Tuning a minibinder against a CENP-V/GFA domain-containing protein

The target is a CENP-V/GFA domain-containing protein from Burkholderiales: MQIPATLECLCGQVQLRIAGEPVARANCHCQACRDFYATPVFAATAWEPANVVVARGAQHLATYHHATRQLQRQFCPQCGETLFGINRLGMSVVPNTLFARACGGALPDALQPAMHLFYRHRVLDVDDALPKYLDGWDGPVHKAGF

The starting design is a helical minibinder of 65 residues: QSAMFRYFARRLGMSLEEFEEVYRLYKAGTRRSRREARELVEKKLGKNPSKPPKEIVQEVLRRDR

Modelled complex:
Amino acid sequence: MQIPATLECLCGQVQLRIAGEPVARANCHCQACRDFYATPVFAATAWEPANVVVARGAQHLATYHHATRQLQRQFCPQCGETLFGINRLGMSVVPNTLFARACGGALPDALQPAMHLFYRHRVLDVDDALPKYLDGWDGPVHKAGF
Amino acid sequence: QSAMFRYFARRLGMSLEEFEEVYRLYKAGTRRSRREARELVEKKLGKNPSKPPKEIVQEVLRRDR
Repeated sequence: MQIPATLECLCGQVQLRIAGEPVARANCHCQACRDFYATPVFAATAWEPANVVVARGAQHLATYHHATRQLQRQFCPQCGETLFGINRLGMSVVPNTLFARACGGALPDALQPAMHLFYRHRVLDVDDALPKYLDGWDGPVHKAGF
Repeated sequence: QSAMFRYFARRLGMSLEEFEEVYRLYKAGTRRSRREARELVEKKLGKNPSKPPKEIVQEVLRRDR
């Protein structure tokens, strides 16, 4: 399954062009991501900024800056959909739902999450085989039943 | 992990080989090896780097790993 080269917001006004491979593939459980993206788990891919380009509708995008964190998201004011954000490490993060929608409801294998981050702060348990880092990348791992 | 390491290296102004050495020293886990890792980073970035390089250093070289 190929990574889609283009993604659109729900109304089609904004189009992203995607290139290359993601830098990271993760489900984030931290409170900041949960609140900022309005989701119990932020399932996203992170990219080099140059690999996530606004190909159409840049003049229509709005930005919301987090009040206190190095975090922002770009969204279409017409349909309300978030296209991507910029995280504190300077990566462009794209919600996986955009890729799944472009692929008929299935996330390409190349974009499947590789890990859970900040699992200490989870609001729901996930029973999968992925490593569940309690904190940031490559940190202590949650061990079920231990 | 290799794509993430390439990103980190680029943002820190290092070659991939340089960053891999920093990470190897950090993971060795002694006080001396971790000091060497931080010194290599500081040599590239200075003592007060801009963000995101500062955030990347904190993410990769966290004391409690």

All structures and binding outcomes here come from computation, not measurement.

The target site combines hydrophobic residues (V23, A24, L89, M91 and W137) with charged ones (E48, R88 and D138). The binder's first helix lays A3, M4, F5, Y7 and F8 against the hydrophobic group, while its R10 pairs with target E48. The second helix brings Y23 and K27 to target D138, and the fourth sets E55, I56 and E59 against the target loop carrying R88 and L89. Each trial edits the binder, starting from the best design so far, and is judged against that design.

Problem 1. With E42R/P52V, is the binder predicted to hold onto the target more firmly?

Solution. Yes, more firmly, and both edits carry forward. Neither position 42 in the third helix nor position 52 in the fourth makes steady contact before or after, so contacts do not explain the gain. An effect on the binder's own shape or charge is possible.

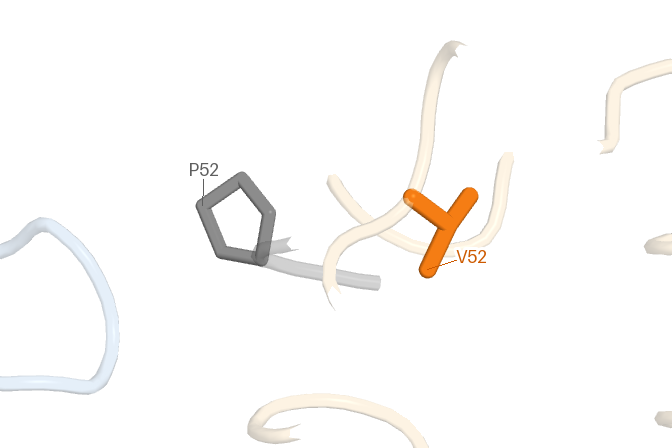
P52V with the old binder laid onto the new pose, the old side chain gray and the new orange; target residues, blue in close-ups, are too distant to appear. The close-ups each come from a single predicted structure, whose polar contacts are dashed; the text goes by what most predictions agree on, which may be fewer bonds.

Problem 2. Does Q58R/R63P make for a better or a worse predicted binder?

Solution. A better one, and these edits stay too. Position 58 in the fourth helix and position 63 in the following loop have no lasting target contact in either version. Elsewhere, binder E55 gains a salt bridge with target R88, so the benefit may be indirect.

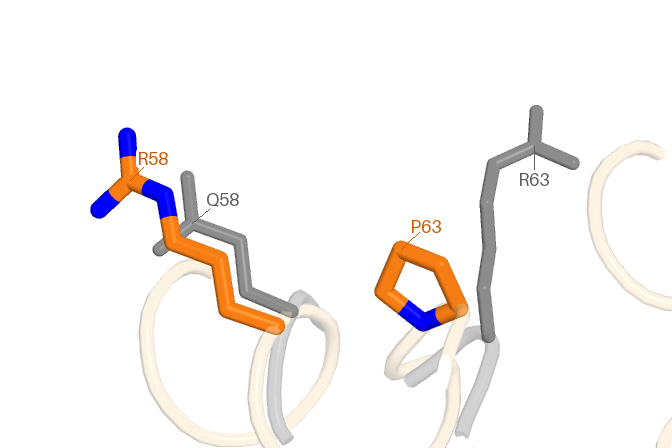
Q58R/R63P, with no target residue near enough to draw.

Problem 3. If the binder carries Y7Q/E55L, does its computed binding get stronger?

Solution. No, it weakens greatly, and no reliable binding position emerges. Binder Y7 rests against target V23, E48 and M91 and hydrogen bonds to the backbone of L89 and G90. Glutamine lacks its ring and reach, while leucine at 55 cannot form the salt bridge to target R88. Either loss could matter.

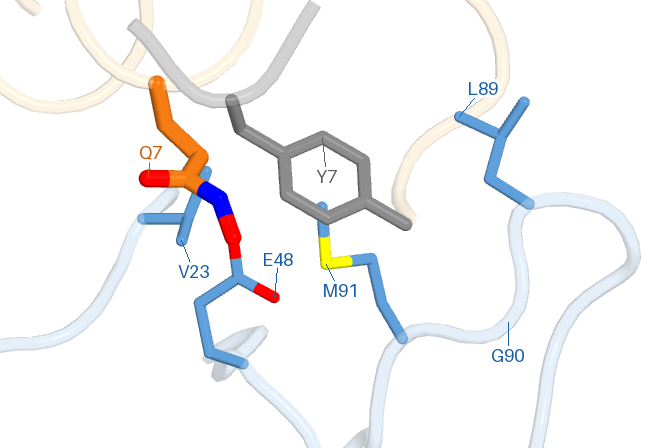
Y7Q beside target V23, E48, L89, G90 and M91.

Problem 4. Could F5V/Y23K give the binder a tighter modelled hold?

Solution. No, a looser one. Both new side chains still touch target W137, but the hydrogen bond from binder Y23 to target D138 disappears. Binder R6 also loses a salt bridge to target E21, and the binder's tail loses some packing. Valine and lysine may be poorer partners for tryptophan than the aromatic rings they replace.

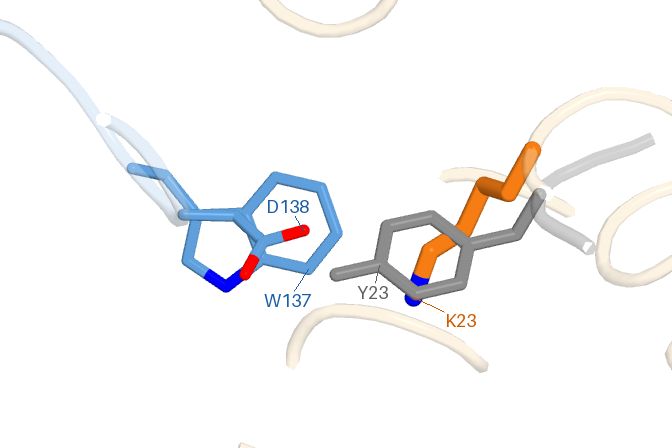
Y23K beside target W137 and D138.

Problem 5. With R10D/R65Y, is the binder expected to grip the target more firmly?

Solution. No, far less firmly, and its placement becomes uncertain. Aspartate at 10 replaces the positive partner of target E48 with a like charge. At the binder's tail, R65 lies against target W137 and D138 and hydrogen bonds to the W137 backbone. Tyrosine removes a positive charge near that aspartate, so both edits plausibly spoil charge matching.

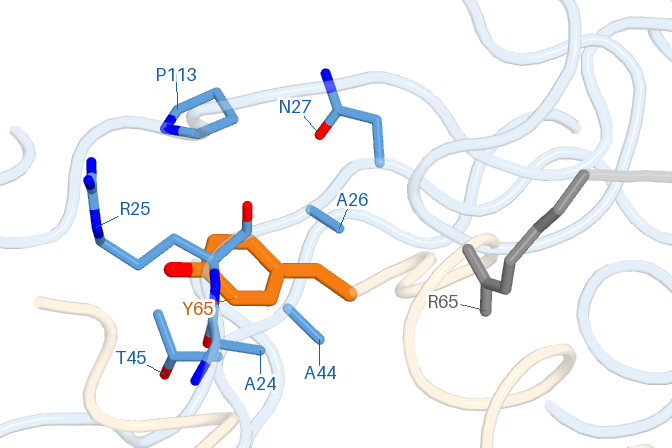
R65Y laid onto the earlier design's pose, with target residues including A24, R25, A26 and N27.

Problem 6. Is R10Y/E55D predicted to make this a better or a worse binder?

Solution. A much worse binder, with no convincing bound arrangement. Tyrosine cannot supply the charge that binder R10 offers target E48. Aspartate at 55 stays negative but is shorter than glutamate, and may struggle to reach target R88. The two effects cannot be separated here.

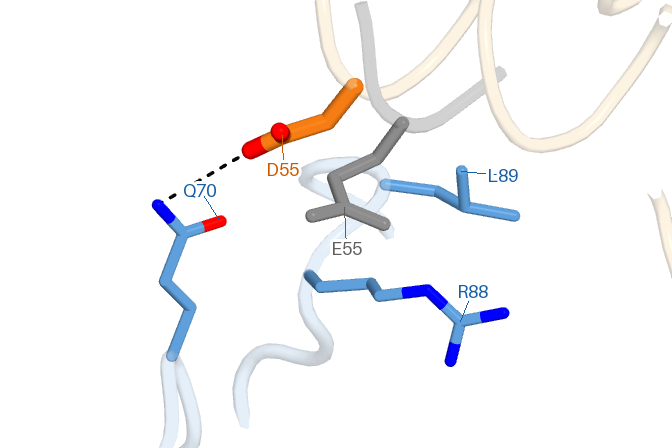
E55D beside target Q70, R88 and L89.

Problem 7. If the binder carries F8D/E55A, does predicted binding strengthen?

Solution. No, it weakens sharply, and the complex cannot be modelled with confidence. Binder F8 nestles against target L89 and W137, hydrophobic surroundings where a charged aspartate is probably costly to bury. Alanine at 55 also gives up the acid that pairs with target R88.

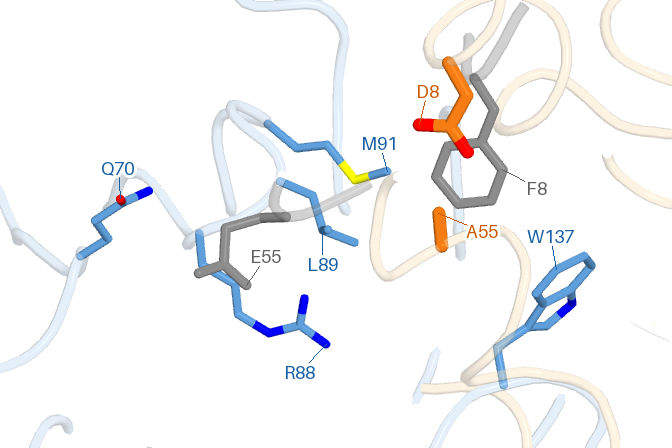
F8D/E55A laid onto the earlier design's pose, with target Q70, R88, L89, M91 and W137.

Problem 8. Could Y23L/E55F tighten the computed hold on the target?

Solution. No, the hold is far looser, and where the binder sits is unclear. Leucine at 23 has neither the ring that meets target W137 nor a hydroxyl for D138, and phenylalanine at 55 has no charge for target R88. Hydrophobic bulk seems a poor substitute at one or both positions.

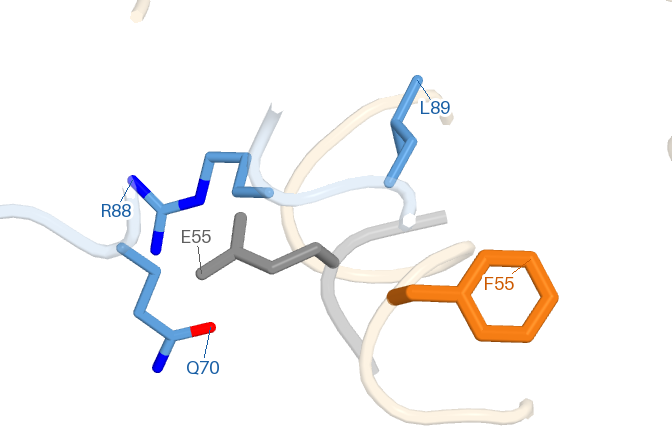
E55F beside target Q70, R88 and L89.

Problem 9. With A3R/V52M, does the modelled binder hold on more firmly?

Solution. No, much less firmly. Arginine at 3 keeps alanine's contact with target V23 and gains a salt bridge to target E21, but it approaches the positive target R25, and binder R6 loses its own bridge to E21. Binder V52, which now rests on target L89 and G90 in the best design so far, gives way to a methionine with no steady contact. Repulsion and lost packing may outweigh what amounts to an exchange of salt bridges.

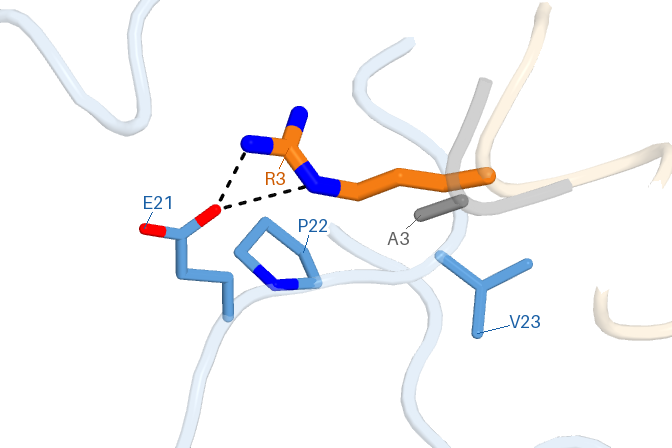
A3R beside target E21, P22 and V23.

Problem 10. Does R10E/K51L yield a better or a worse binder in the predictions?

Solution. A far worse one, lacking a dependable position on the target. Glutamate at 10 would face target E48 with the same charge, probably turning attraction into repulsion. The other edit removes a fourth-helix lysine that leans on target Q70, and its share is unknown.

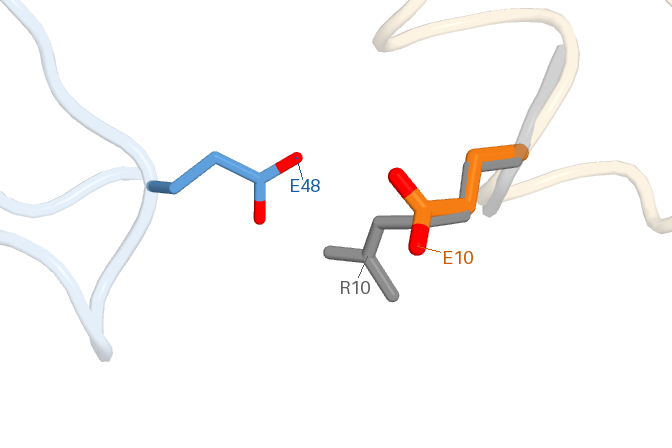
R10E laid onto the earlier design's pose, with target E48.

Problem 11. If the binder carries M4K/F8L, is binding expected to get stronger?

Solution. No, it becomes much weaker, and no trustworthy complex results. Binder M4 touches target V23 and W137, and binder F8 touches target L89 and W137. Lysine brings a charge into this nonpolar cluster, while leucine offers less surface than phenylalanine. Together they likely disturb the packing around the tryptophan.

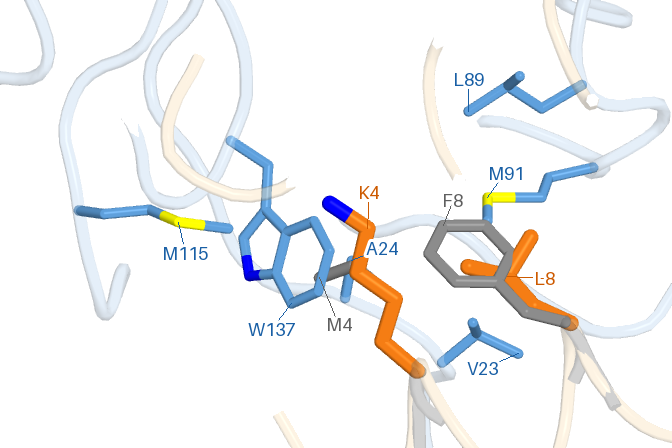
M4K/F8L laid onto the earlier design's pose, with target V23, A24, L89, M91, M115 and W137.

Problem 12. Could K43E/D64E give a tighter predicted hold?

Solution. No, a looser hold. Position 43 in the third helix has no steady target contact either way. Binder D64 sits against target P140 and near the like-charged D135, whereas glutamate only grazes P140. Although binder E59 gains contact with target W137, binder R65 loses its hydrogen bond to that residue's backbone, suggesting a less well seated tail.

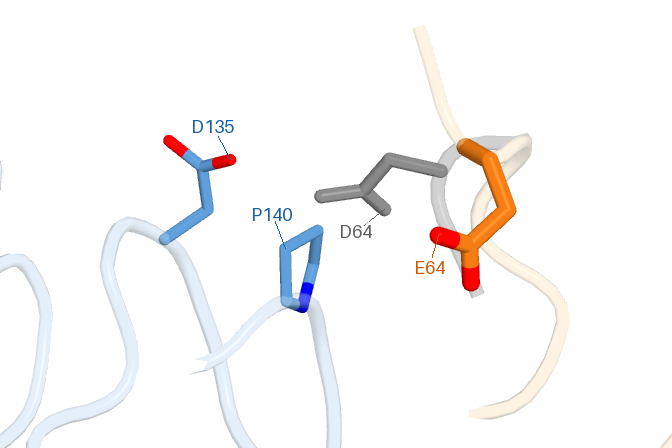
D64E beside target D135 and P140.

Problem 13. With K51G/E55Y, is the binder computed to cling more firmly?

Solution. No, less firmly. Glycine at 51 loses lysine's contact with target Q70. Tyrosine at 55 lies against target Q70 and R88 but cannot keep the salt bridge. Binder I56 and E59 both come off target L89, and new contacts elsewhere, such as binder V60 with target W137, apparently do not compensate.

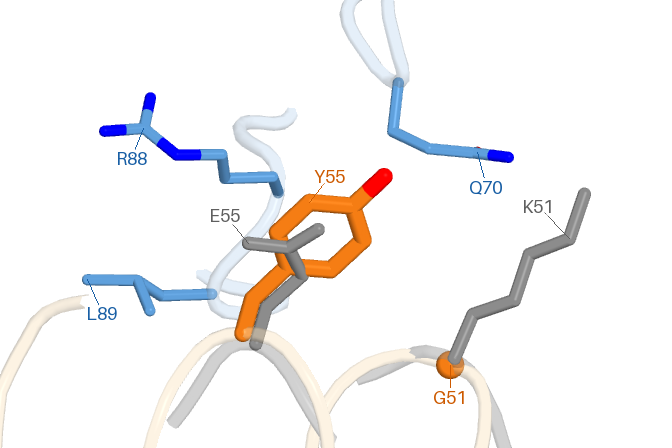
K51G/E55Y beside target Q70, R88 and L89.

Problem 14. Would you expect F5L/Y23F to make a better or a worse binder?

Solution. The prediction is a far worse binder. Leucine at 5 only brushes target W137, where phenylalanine sits snugly. Phenylalanine at 23 still meets W137 but lacks the hydroxyl that bonds to target D138. Despite some new contacts, binder R6 also lets go of target E21, and binder R62 of target G136. The contacts do not clearly explain why these mild substitutions cost more than F5V/Y23K.

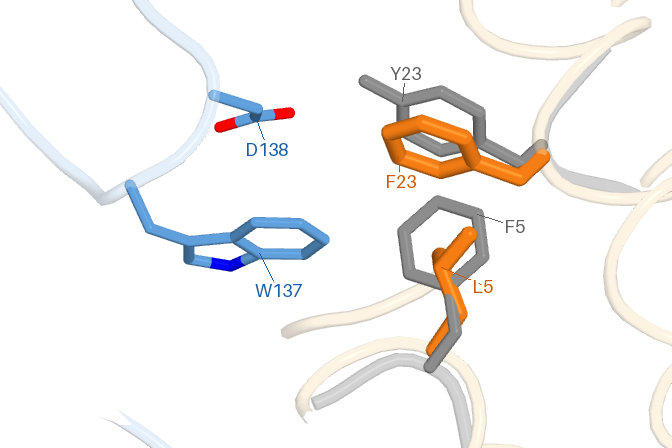
F5L/Y23F beside target W137 and D138.

Problem 15. If the binder carries R6N/E55G, does modelled binding get stronger?

Solution. No, it weakens greatly. Asparagine at 6 loses the first helix's salt bridge to target E21, and glycine at 55 loses the one to target R88, keeping only faint contact. Glycine may also destabilize the fourth helix. At target D138, binder R62 replaces binder K27 as the salt-bridge partner, which presumably recovers little.

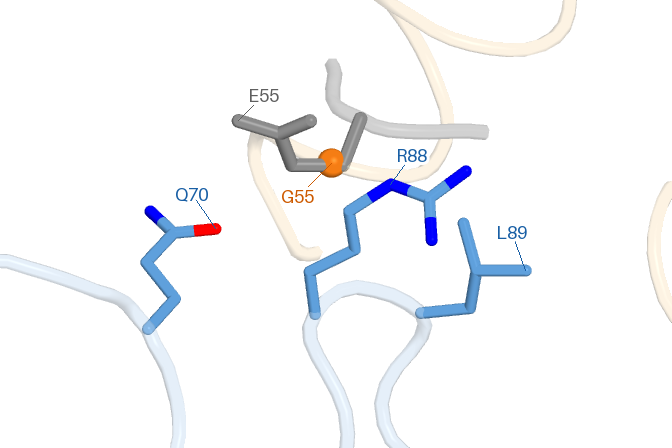
E55G beside target Q70, R88 and L89.

Problem 16. Could F8V/R10H give the binder a tighter hold in the predictions?

Solution. No, a much looser one, with the bound geometry left in doubt. Valine is probably too short to span target L89 and W137 as binder F8 does. Histidine is shorter than arginine and mostly uncharged at neutral pH, making it an unlikely replacement in the salt bridge with target E48.

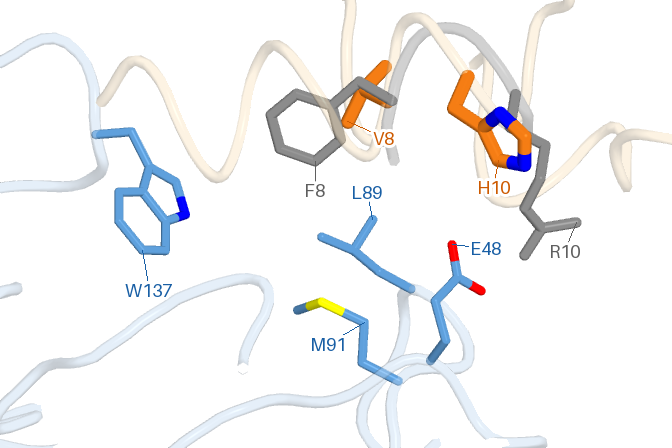
F8V/R10H beside target E48, L89, M91 and W137.

Problem 17. With K51P/P53Q, is the binder predicted to hold the target more firmly?

Solution. Yes, more firmly, and both edits are kept. Proline at 51 only skims target Q70, where lysine makes fuller contact, and position 53 has no steady contact before or after. The contacts offer no explanation, but moving a proline nearer the start of the fourth helix may suit that helix better.

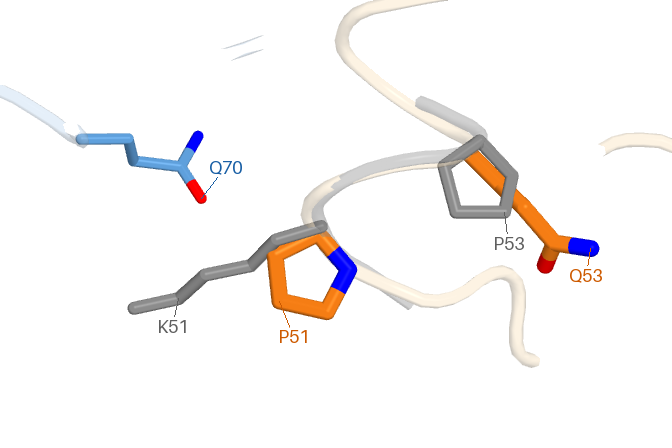
K51P/P53Q beside target Q70.

The best design overall carries E42R/K51P/P52V/P53Q/Q58R/R63P and has a confidently modelled interface, with predicted binding far better than at the start. Its sequence is: QSAMFRYFARRLGMSLEEFEEVYRLYKAGTRRSRREARELVRKKLGKNPSPVQKEIVREVLRPDR

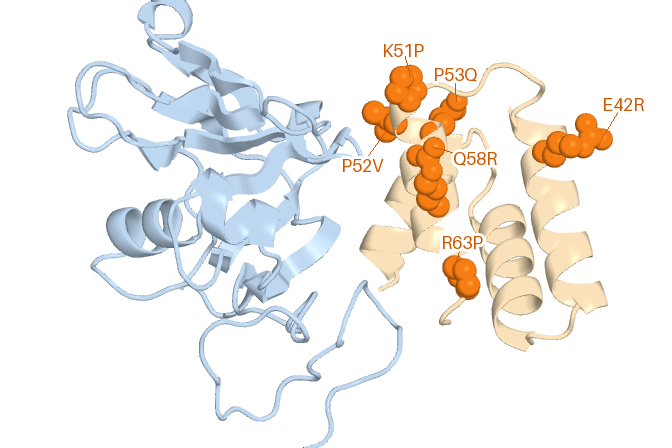
The whole final complex, with the target pale blue, the binder pale orange and side chains that differ from the start as orange spheres.

The predictions favor a binder that surrounds target W137 and covers V23, L89 and M91 with hydrophobic and aromatic side chains. Binder M4, F5, Y7, F8 and Y23 do most of this, helped by a small A3 at target V23 and by binder V52 and I56 at target L89. The tyrosines add hydrogen bonds, Y7 to the target backbone at L89 and G90 and Y23 to target D138.

Around that core, they favor complementary charges: binder R10 for target E48, binder K27 for target D138, and binder E55 and E59 for target R88. The tail arginines, R62 and R65, hydrogen bond to the target backbone from G136 to D138.

The changes to avoid, by these predictions, are shrinking the aromatic residues, putting charge into the hydrophobic cluster, and removing or reversing the salt bridges. Because the edits come in pairs, each single-position preference is an inference. The predicted gains come from leaving the main contacts intact and editing the binder at or beyond the edge of the interface, each time in a pair that adds, removes or moves a proline.